Student: The target is a SUF system NifU family Fe-S cluster assembly protein from Chloroflexota, possibly just one domain of it: MGGMDDLYREQILEHHRTPHNFGQLAEPTISVDGRNPSCGDLITMQLQLDAEGLITDVAFSGRGCAISQASASLLTDELRGKRAEEITALGSPYVMELLGVEVGPSRIHCALLGLETTQKALATWRSKS

The starting minibinder is: SELEALWDHEIAHLKEMKRMILTDRELSAKERRQMKKNYKEDVKELKEFMEAQGVDFDEWANR

Predicted complex (target, then binder):
């Protein structure tokens, strides 16, 4: 299951070509960088959270392989309206479902970078609130 | 085309990985070895995909 044809499915191409939520928030509640040293990908996740931990806005930026960018684009569409604890509970199966494919071993960390960086941001926010 | 743009993006990313492998002083030895392994696999996978579409990887990358 999986392979290069799966990685270039229409959904991956669309989110690579026109990434959703790409950019910056004017005054984010939290902004965190994530880096994948296995492939050199870099992402910044910015979240707006209210006092109860509801995610009200999101943006990501950075550079990397097509999988990491598409994964972040897909993920950020799902964050608005979710509570921080819902996102903290997610793992790799959730990301693989969003992508619609299984990725090979060399791309697993690329696929997960967006979720892991978001979870890092939520942990940082929780330690300060 | 969208596919050609994706190939250009992926090739640029692979070139950046190669540059990091050769020059990035912040990579540990373990990280550098893993990036080399991933680089080789990713080049192989992209080459195979492009060849399945009738496109020679080396010729495309050097145009």

All structures and changes in binding here are computed, not measured.

Will p.His13Phe + p.Glu45Phe in the binder let it engage the target more strongly?

Tutor: No, less strongly, the prediction says. His13, on the binder's first helix, hydrogen-bonds to target Asp41 and the Cys39 backbone; Glu45, on the second, touches target Met4. Phenylalanine cannot make those bonds, but the mutant has no reliable placement, leaving the cause open.

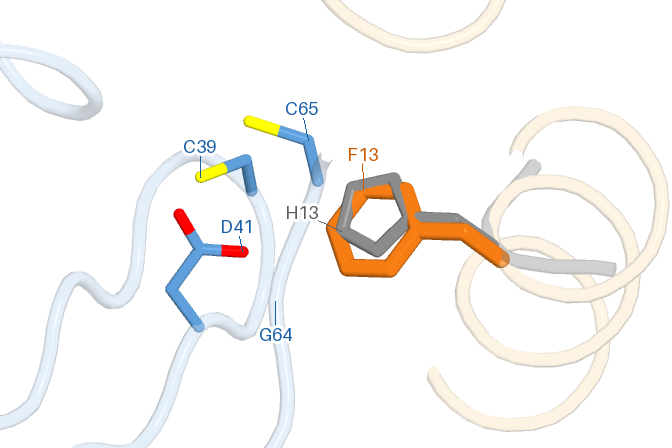
Close-up of p.His13Phe (old side chain gray, new orange) with target Cys39, Asp41, Gly64 and Cys65 (blue). Dashes in these pictures mark polar contacts in a single prediction; the text counts only contacts that most of the models share.

Student: How would you characterise the impact of p.His13Tyr + p.Glu41Lys + p.Asp42Asn + p.Glu45Leu?

Tutor: The modelled bound state is destabilised, with no dependable pose. Three acidic residues leave the binder's second helix, including Asp42, which forms a salt bridge with target Arg107. The altered charge may suit that arginine poorly, or tyrosine may crowd the Cys39 loop.

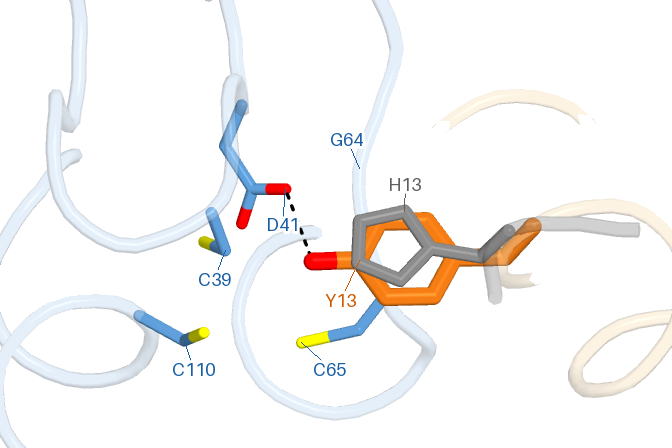
Close-up of p.His13Tyr with target Cys39, Asp41, Gly64, Cys65 and Cys110.

Student: Is p.Glu10Val + p.Leu27Gln favourable or unfavourable for binding?

Tutor: Unfavourable, as computed, and the docking is uncertain. Binder Glu10 pairs with target Arg107 and hydrogen-bonds to the Ala66 backbone; valine can do neither. Leu27, in a binder loop, only grazes the target, so I suspect position 10.

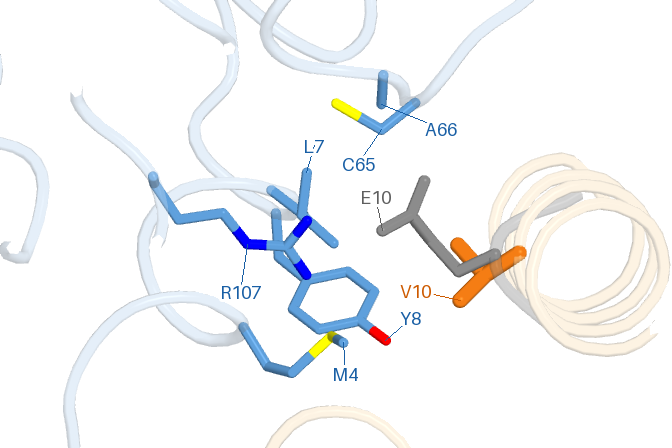
Close-up of p.Glu10Val with target Met4, Leu7, Tyr8, Cys65, Ala66 and Arg107.

Student: Will p.Glu10Tyr + p.Glu45Arg strengthen the interaction?

Tutor: No, it is predicted to weaken, without a settled pose. Tyrosine can hydrogen-bond but lacks glutamate's charge, and the binder's new arginine could repel target Arg107.

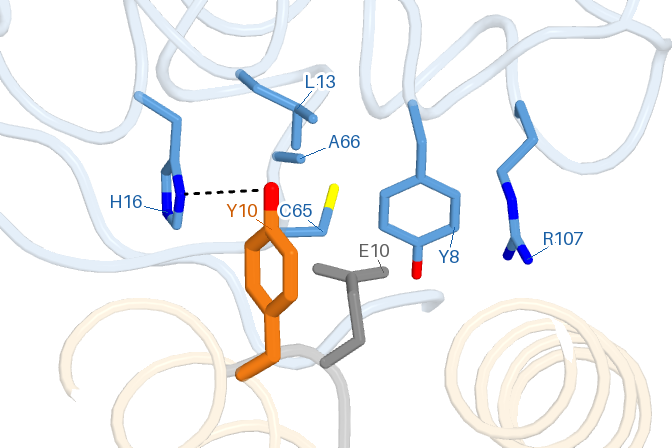
Close-up of p.Glu10Tyr with target Tyr8, Leu13, His16, Cys65, Ala66 and Arg107.

Student: What does p.Leu6Glu + p.His9Leu + p.Met20Leu + p.Leu46Glu do to the bound state?

Tutor: It destabilises the predicted complex, leaving no convincing arrangement. Binder Leu6 rests against target Tyr8, Leu13 and His16, and binder Leu46 against target Met4. Putting charges at these largely hydrophobic contacts is plausibly costly, as is losing binder His9's hydrogen bond to the target's Gly64 backbone.

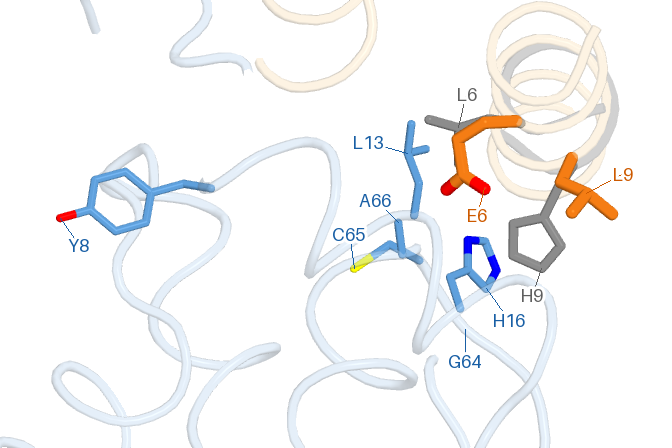
Close-up of p.Leu6Glu + p.His9Leu with target Tyr8, Leu13, His16, Gly64, Cys65 and Ala66.

Student: Would you call p.Glu10Ala + p.Glu31Lys favourable or unfavourable?

Tutor: Strongly unfavourable in the model, which cannot place it confidently. Alanine removes the carboxylate that meets target Ala66 and Arg107. Binder Glu31 touches target Pro37, and reversing its charge may contribute too.

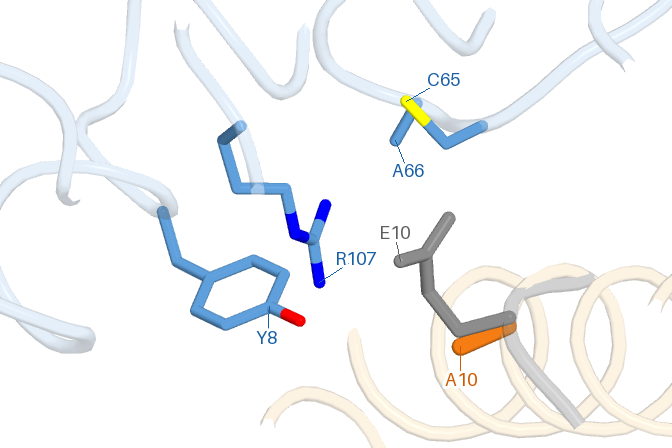
Close-up of p.Glu10Ala, laid onto the earlier design's pose, with target Tyr8, Cys65, Ala66 and Arg107.

Student: Will p.Glu10Asp + p.Glu31Ala give a firmer hold?

Tutor: No, a weaker one is expected, with no trustworthy pose. Aspartate keeps the charge but is one carbon shorter, so reach may matter for meeting target Ala66 and Arg107. Trimming binder Glu31 prevents a clean conclusion.

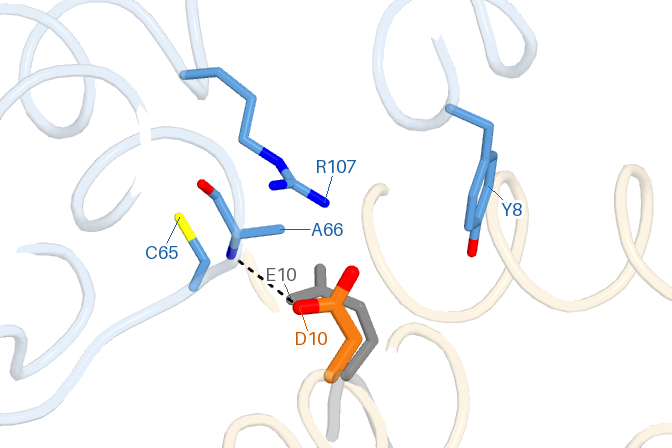
Close-up of p.Glu10Asp with target Tyr8, Cys65, Ala66 and Arg107.

Student: How does p.Glu2Arg + p.Phe49Tyr affect the bound state?

Tutor: The computed complex is stabilised, and this becomes the working design. Binder Glu2 paired with target Arg17 but sat near the like-charged target Glu10. Arg2 forms a salt bridge with that glutamate instead, probably relieving repulsion. Binder Tyr49 keeps phenylalanine's contacts with target Met4 and Tyr8, and binder His9 now touches target Cys65. Neither mutation can take sole credit.

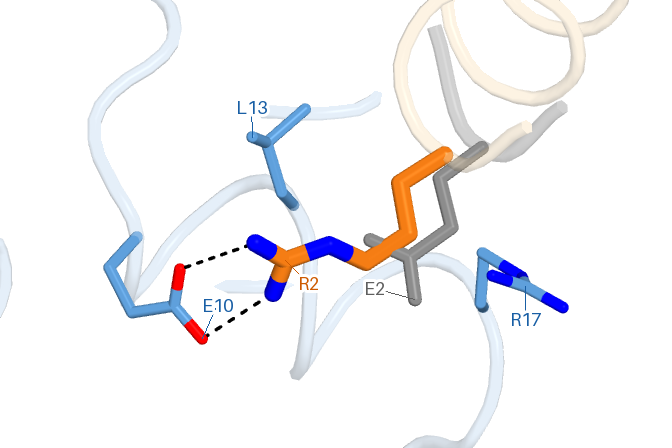
Close-up of p.Glu2Arg with target Glu10, Leu13 and Arg17.

Student: Does p.Leu6Phe + p.His13Met + p.Met20His + p.Asp42Glu favour or disfavour binding?

Tutor: The prediction disfavours it heavily against the new working design, and no clear pose emerges. Binder position 6 grows bulkier, 13 loses its ring, 20 changes beside target Gly40, and 42 lengthens beside target Arg107. The old contacts cannot tell us which matters.

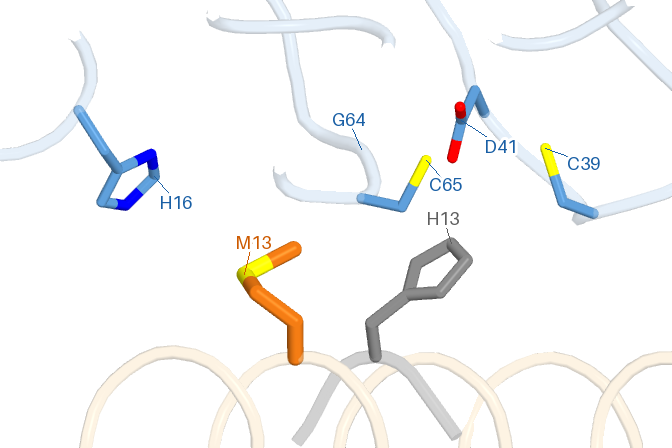
Close-up of p.His13Met with target His16, Cys39, Asp41, Gly64 and Cys65.

Student: Will p.His13Phe + p.Asp42Ile let the binder engage more strongly?

Tutor: Yes, more strongly by prediction, and both are kept. Binder Phe13 gives up histidine's hydrogen bonds but lies against target Cys39, Asp41, Gly64 and Cys65. Binder Ile42 loses the hydrogen bond to target Ser106 and the salt bridge to Arg107, yet still touches that arginine. Binder Asn38 gains contact with target Cys39. Burying nonpolar surface may outweigh the lost polar bonds. Phe13 also appeared in the first mutant, so its companions evidently matter.

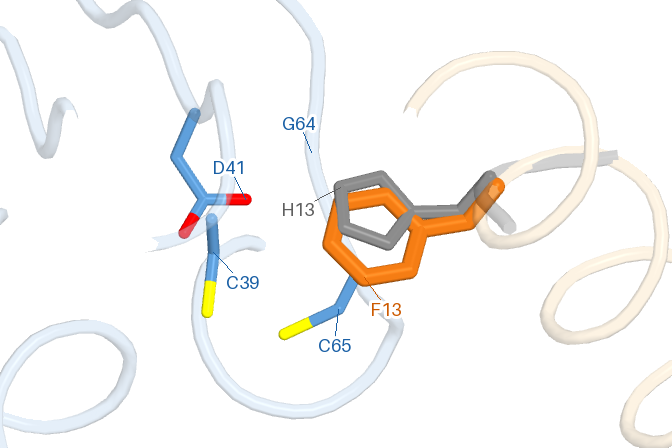
Close-up of p.His13Phe with target Cys39, Asp41, Gly64 and Cys65.

Student: What is the impact of p.Leu6Trp + p.Phe13Asp + p.Glu31Ser + p.Glu45Lys?

Tutor: The modelled bound state is greatly destabilised and its geometry uncertain. Binder Asp13 would put a negative charge by target Asp41. Binder Glu45, which now bonds to target Ser106 and Arg107, turns positive, and tryptophan may overfill leucine's place. Any of these could contribute.

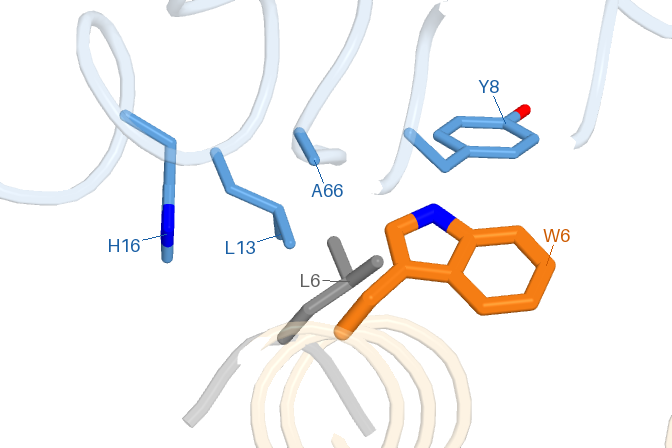
Close-up of p.Leu6Trp with target Tyr8, Leu13, His16 and Ala66.

Student: Is p.Glu10Met + p.Phe13Tyr favourable or unfavourable?

Tutor: Very unfavourable, as predicted without a reliable pose. Methionine has about the length of binder Glu10, but cannot replace its bonds to target Tyr8, Ala66 and Arg107. Tyrosine's added hydroxyl may also fit badly by the target's cysteines.

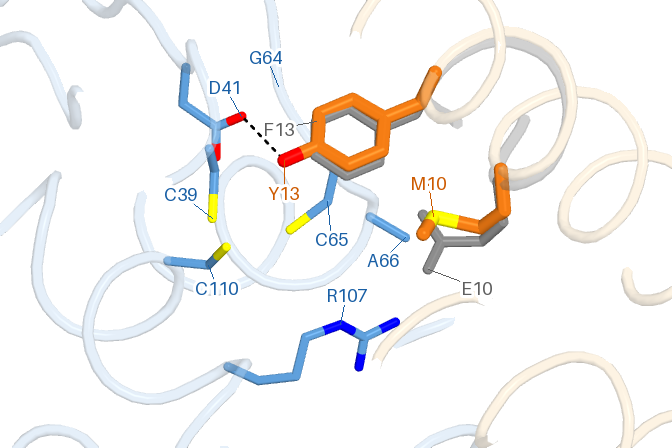
Close-up of p.Phe13Tyr + p.Glu10Met with target Cys39, Asp41, Gly64, Cys65, Ala66, Arg107 and Cys110.

Student: Will p.Trp7Phe + p.Met20Gln + p.Glu45Phe + p.Asn62Asp tighten binding?

Tutor: Yes, it is expected to, and all four enter the working design. Binder Phe45 trades glutamate's bonds to target Ser106 and Arg107 for packing against Gly3, Met4, Leu7 and Tyr8, a hydrophobic patch suited to a ring. Binder Gln20 hydrogen-bonds to the target's Gly40 backbone, which methionine merely touched. Binder His9 gains a hydrogen bond to target His16 and contact with Gln69. Binder positions 7 and 62 make no lasting target contact, so I suspect 20 and 45, though neither is isolated.

Both phenylalanines of the first mutant are now present. The different background, perhaps Ile42 a helical turn from Phe45, may explain the contrast.

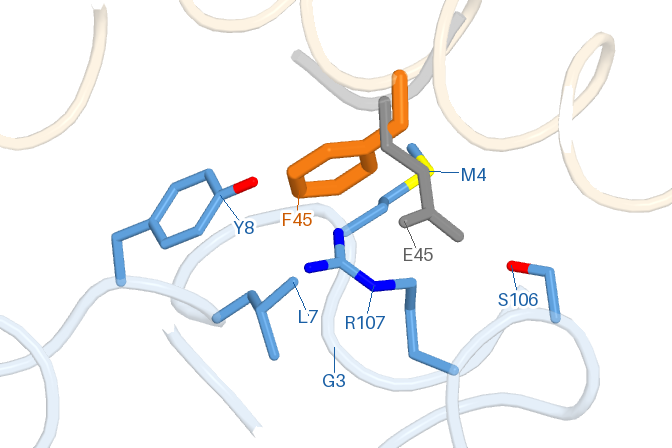
Close-up of p.Glu45Phe with target Gly3, Met4, Leu7, Tyr8, Ser106 and Arg107.

Student: How would you describe the effect of p.His9Phe + p.Glu10Met?

Tutor: The computed complex is severely destabilised. The binder adopts a different pose, where neither new residue keeps steady target contact. His9 had hydrogen-bonded to target His16 and Gly64, and Glu10 to target Tyr8 and Ala66, so this polar pair probably helps position the helix.

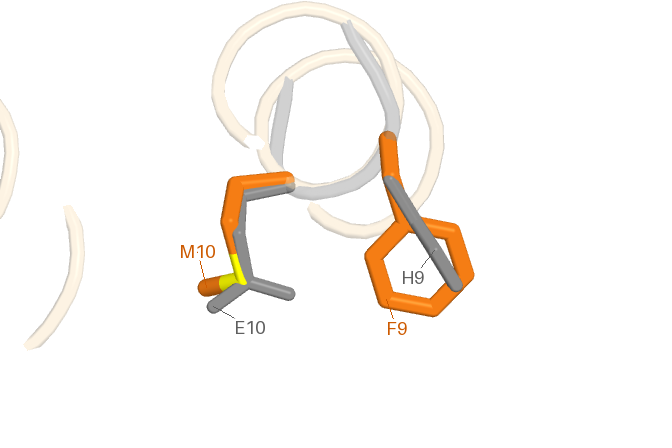
Close-up of p.His9Phe + p.Glu10Met, with the old binder laid onto the new pose and no target residues drawn.

Student: And is p.His9Val + p.Glu10Val favourable or unfavourable?

Tutor: Highly unfavourable in the prediction. Again the pose changes and both positions lose steady contact. Small nonpolar residues fare poorly like large ones, suggesting that the missing polar bonds matter more than bulk.

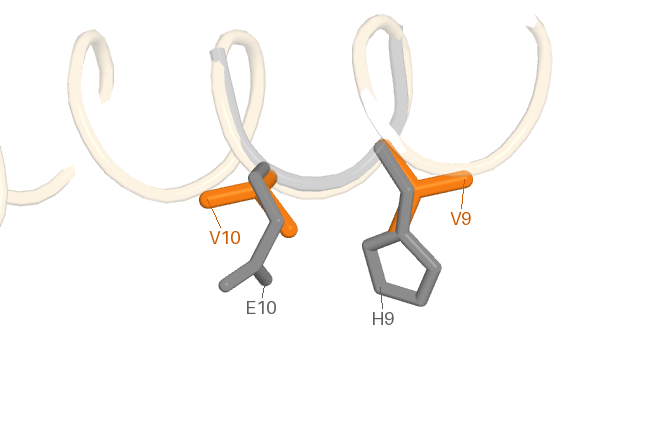
Close-up of p.His9Val + p.Glu10Val, with the old binder laid onto the new pose and no target residues drawn.

Student: Will p.Arg2Glu + p.Phe13His make the binder hold on more strongly?

Tutor: No, less strongly in the model. Both restore starting residues. Binder Glu2 pairs with target Arg17 instead of target Glu10, and binder His13 regains its hydrogen bonds to target Cys39 and Asp41. However, binder His9 loses its bond to target His16 and its contact with Gln69. This supports Arg2 and Phe13 together, without separating them.

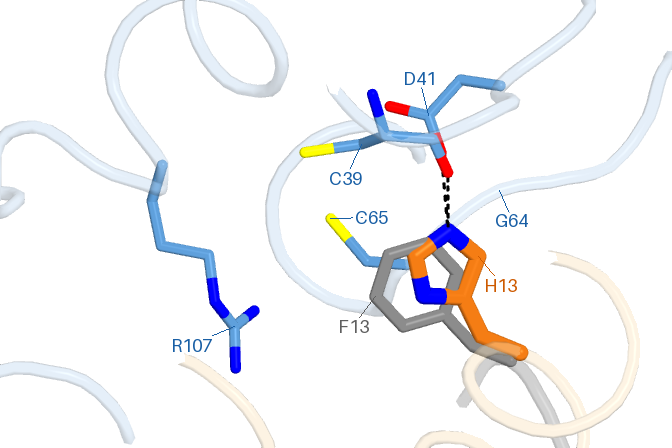
Close-up of p.Phe13His with target Cys39, Asp41, Gly64, Cys65 and Arg107.

Student: What does p.Leu3Met + p.Leu46Tyr do to the bound state?

Tutor: It sharply destabilises the predicted complex. Both leucines only brushed the target; binder Met3 now packs against target Leu13, and binder Tyr46 hydrogen-bonds to target Tyr8. Meanwhile, binder Arg2, His9 and Glu10 lose packing against target Leu13, Gln69 and Tyr8, respectively. The larger residues may displace their neighbours, but the contacts hardly explain so large a drop.

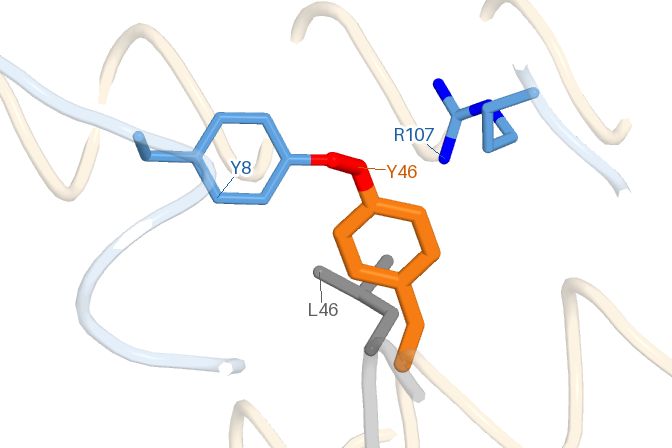
Close-up of p.Leu46Tyr with target Tyr8 and Arg107.

Student: Which design comes out best overall?

Tutor: The one carrying p.Glu2Arg + p.Trp7Phe + p.His13Phe + p.Met20Gln + p.Asp42Ile + p.Glu45Phe + p.Phe49Tyr + p.Asn62Asp. It has a confidently modelled interface and is predicted to bind far better than the start.

Its sequence is: SRLEALFDHEIAFLKEMKRQILTDRELSAKERRQMKKNYKEIVKFLKEYMEAQGVDFDEWADR

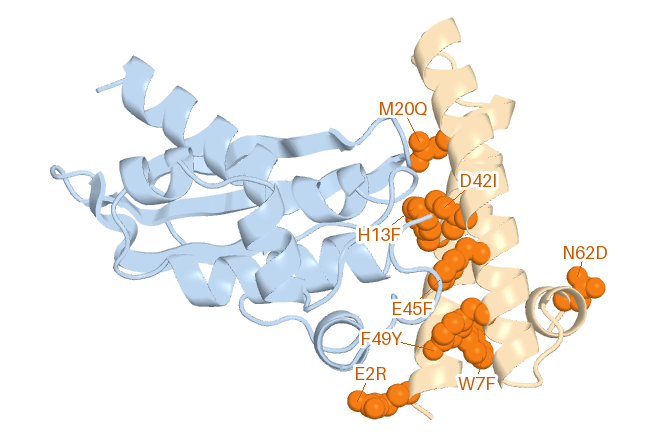
The whole final complex, with the target pale blue, the binder pale orange and side chains that differ from the start as orange spheres.

Student: So what does this target want from a binder?

Tutor: The predictions favour a polar anchor surrounded by hydrophobic packing, though every mutant combined changes, so individual preferences are inferences. The anchor is binder His9, hydrogen-bonding to target His16 and Gly64, and binder Glu10, reaching target Tyr8, Ala66 and Arg107. Every mutant altering either fared worse.

Around it, they favour binder Leu6 against target Tyr8 and Leu13, Phe13 between the target's Cys39 and Cys65, Ile42 against target Arg107, and aromatic rings at 45 and 49 by the target's N-terminal hydrophobic patch. At the edges, binder Arg2 complements target Glu10, and binder Gln20 hydrogen-bonds to the target's Gly40 backbone.

They argue against shortening or neutralising binder Glu10, making His9 nonpolar, putting charge or extra bulk at binder positions 6 and 46, and placing an acid at 13 beside target Asp41.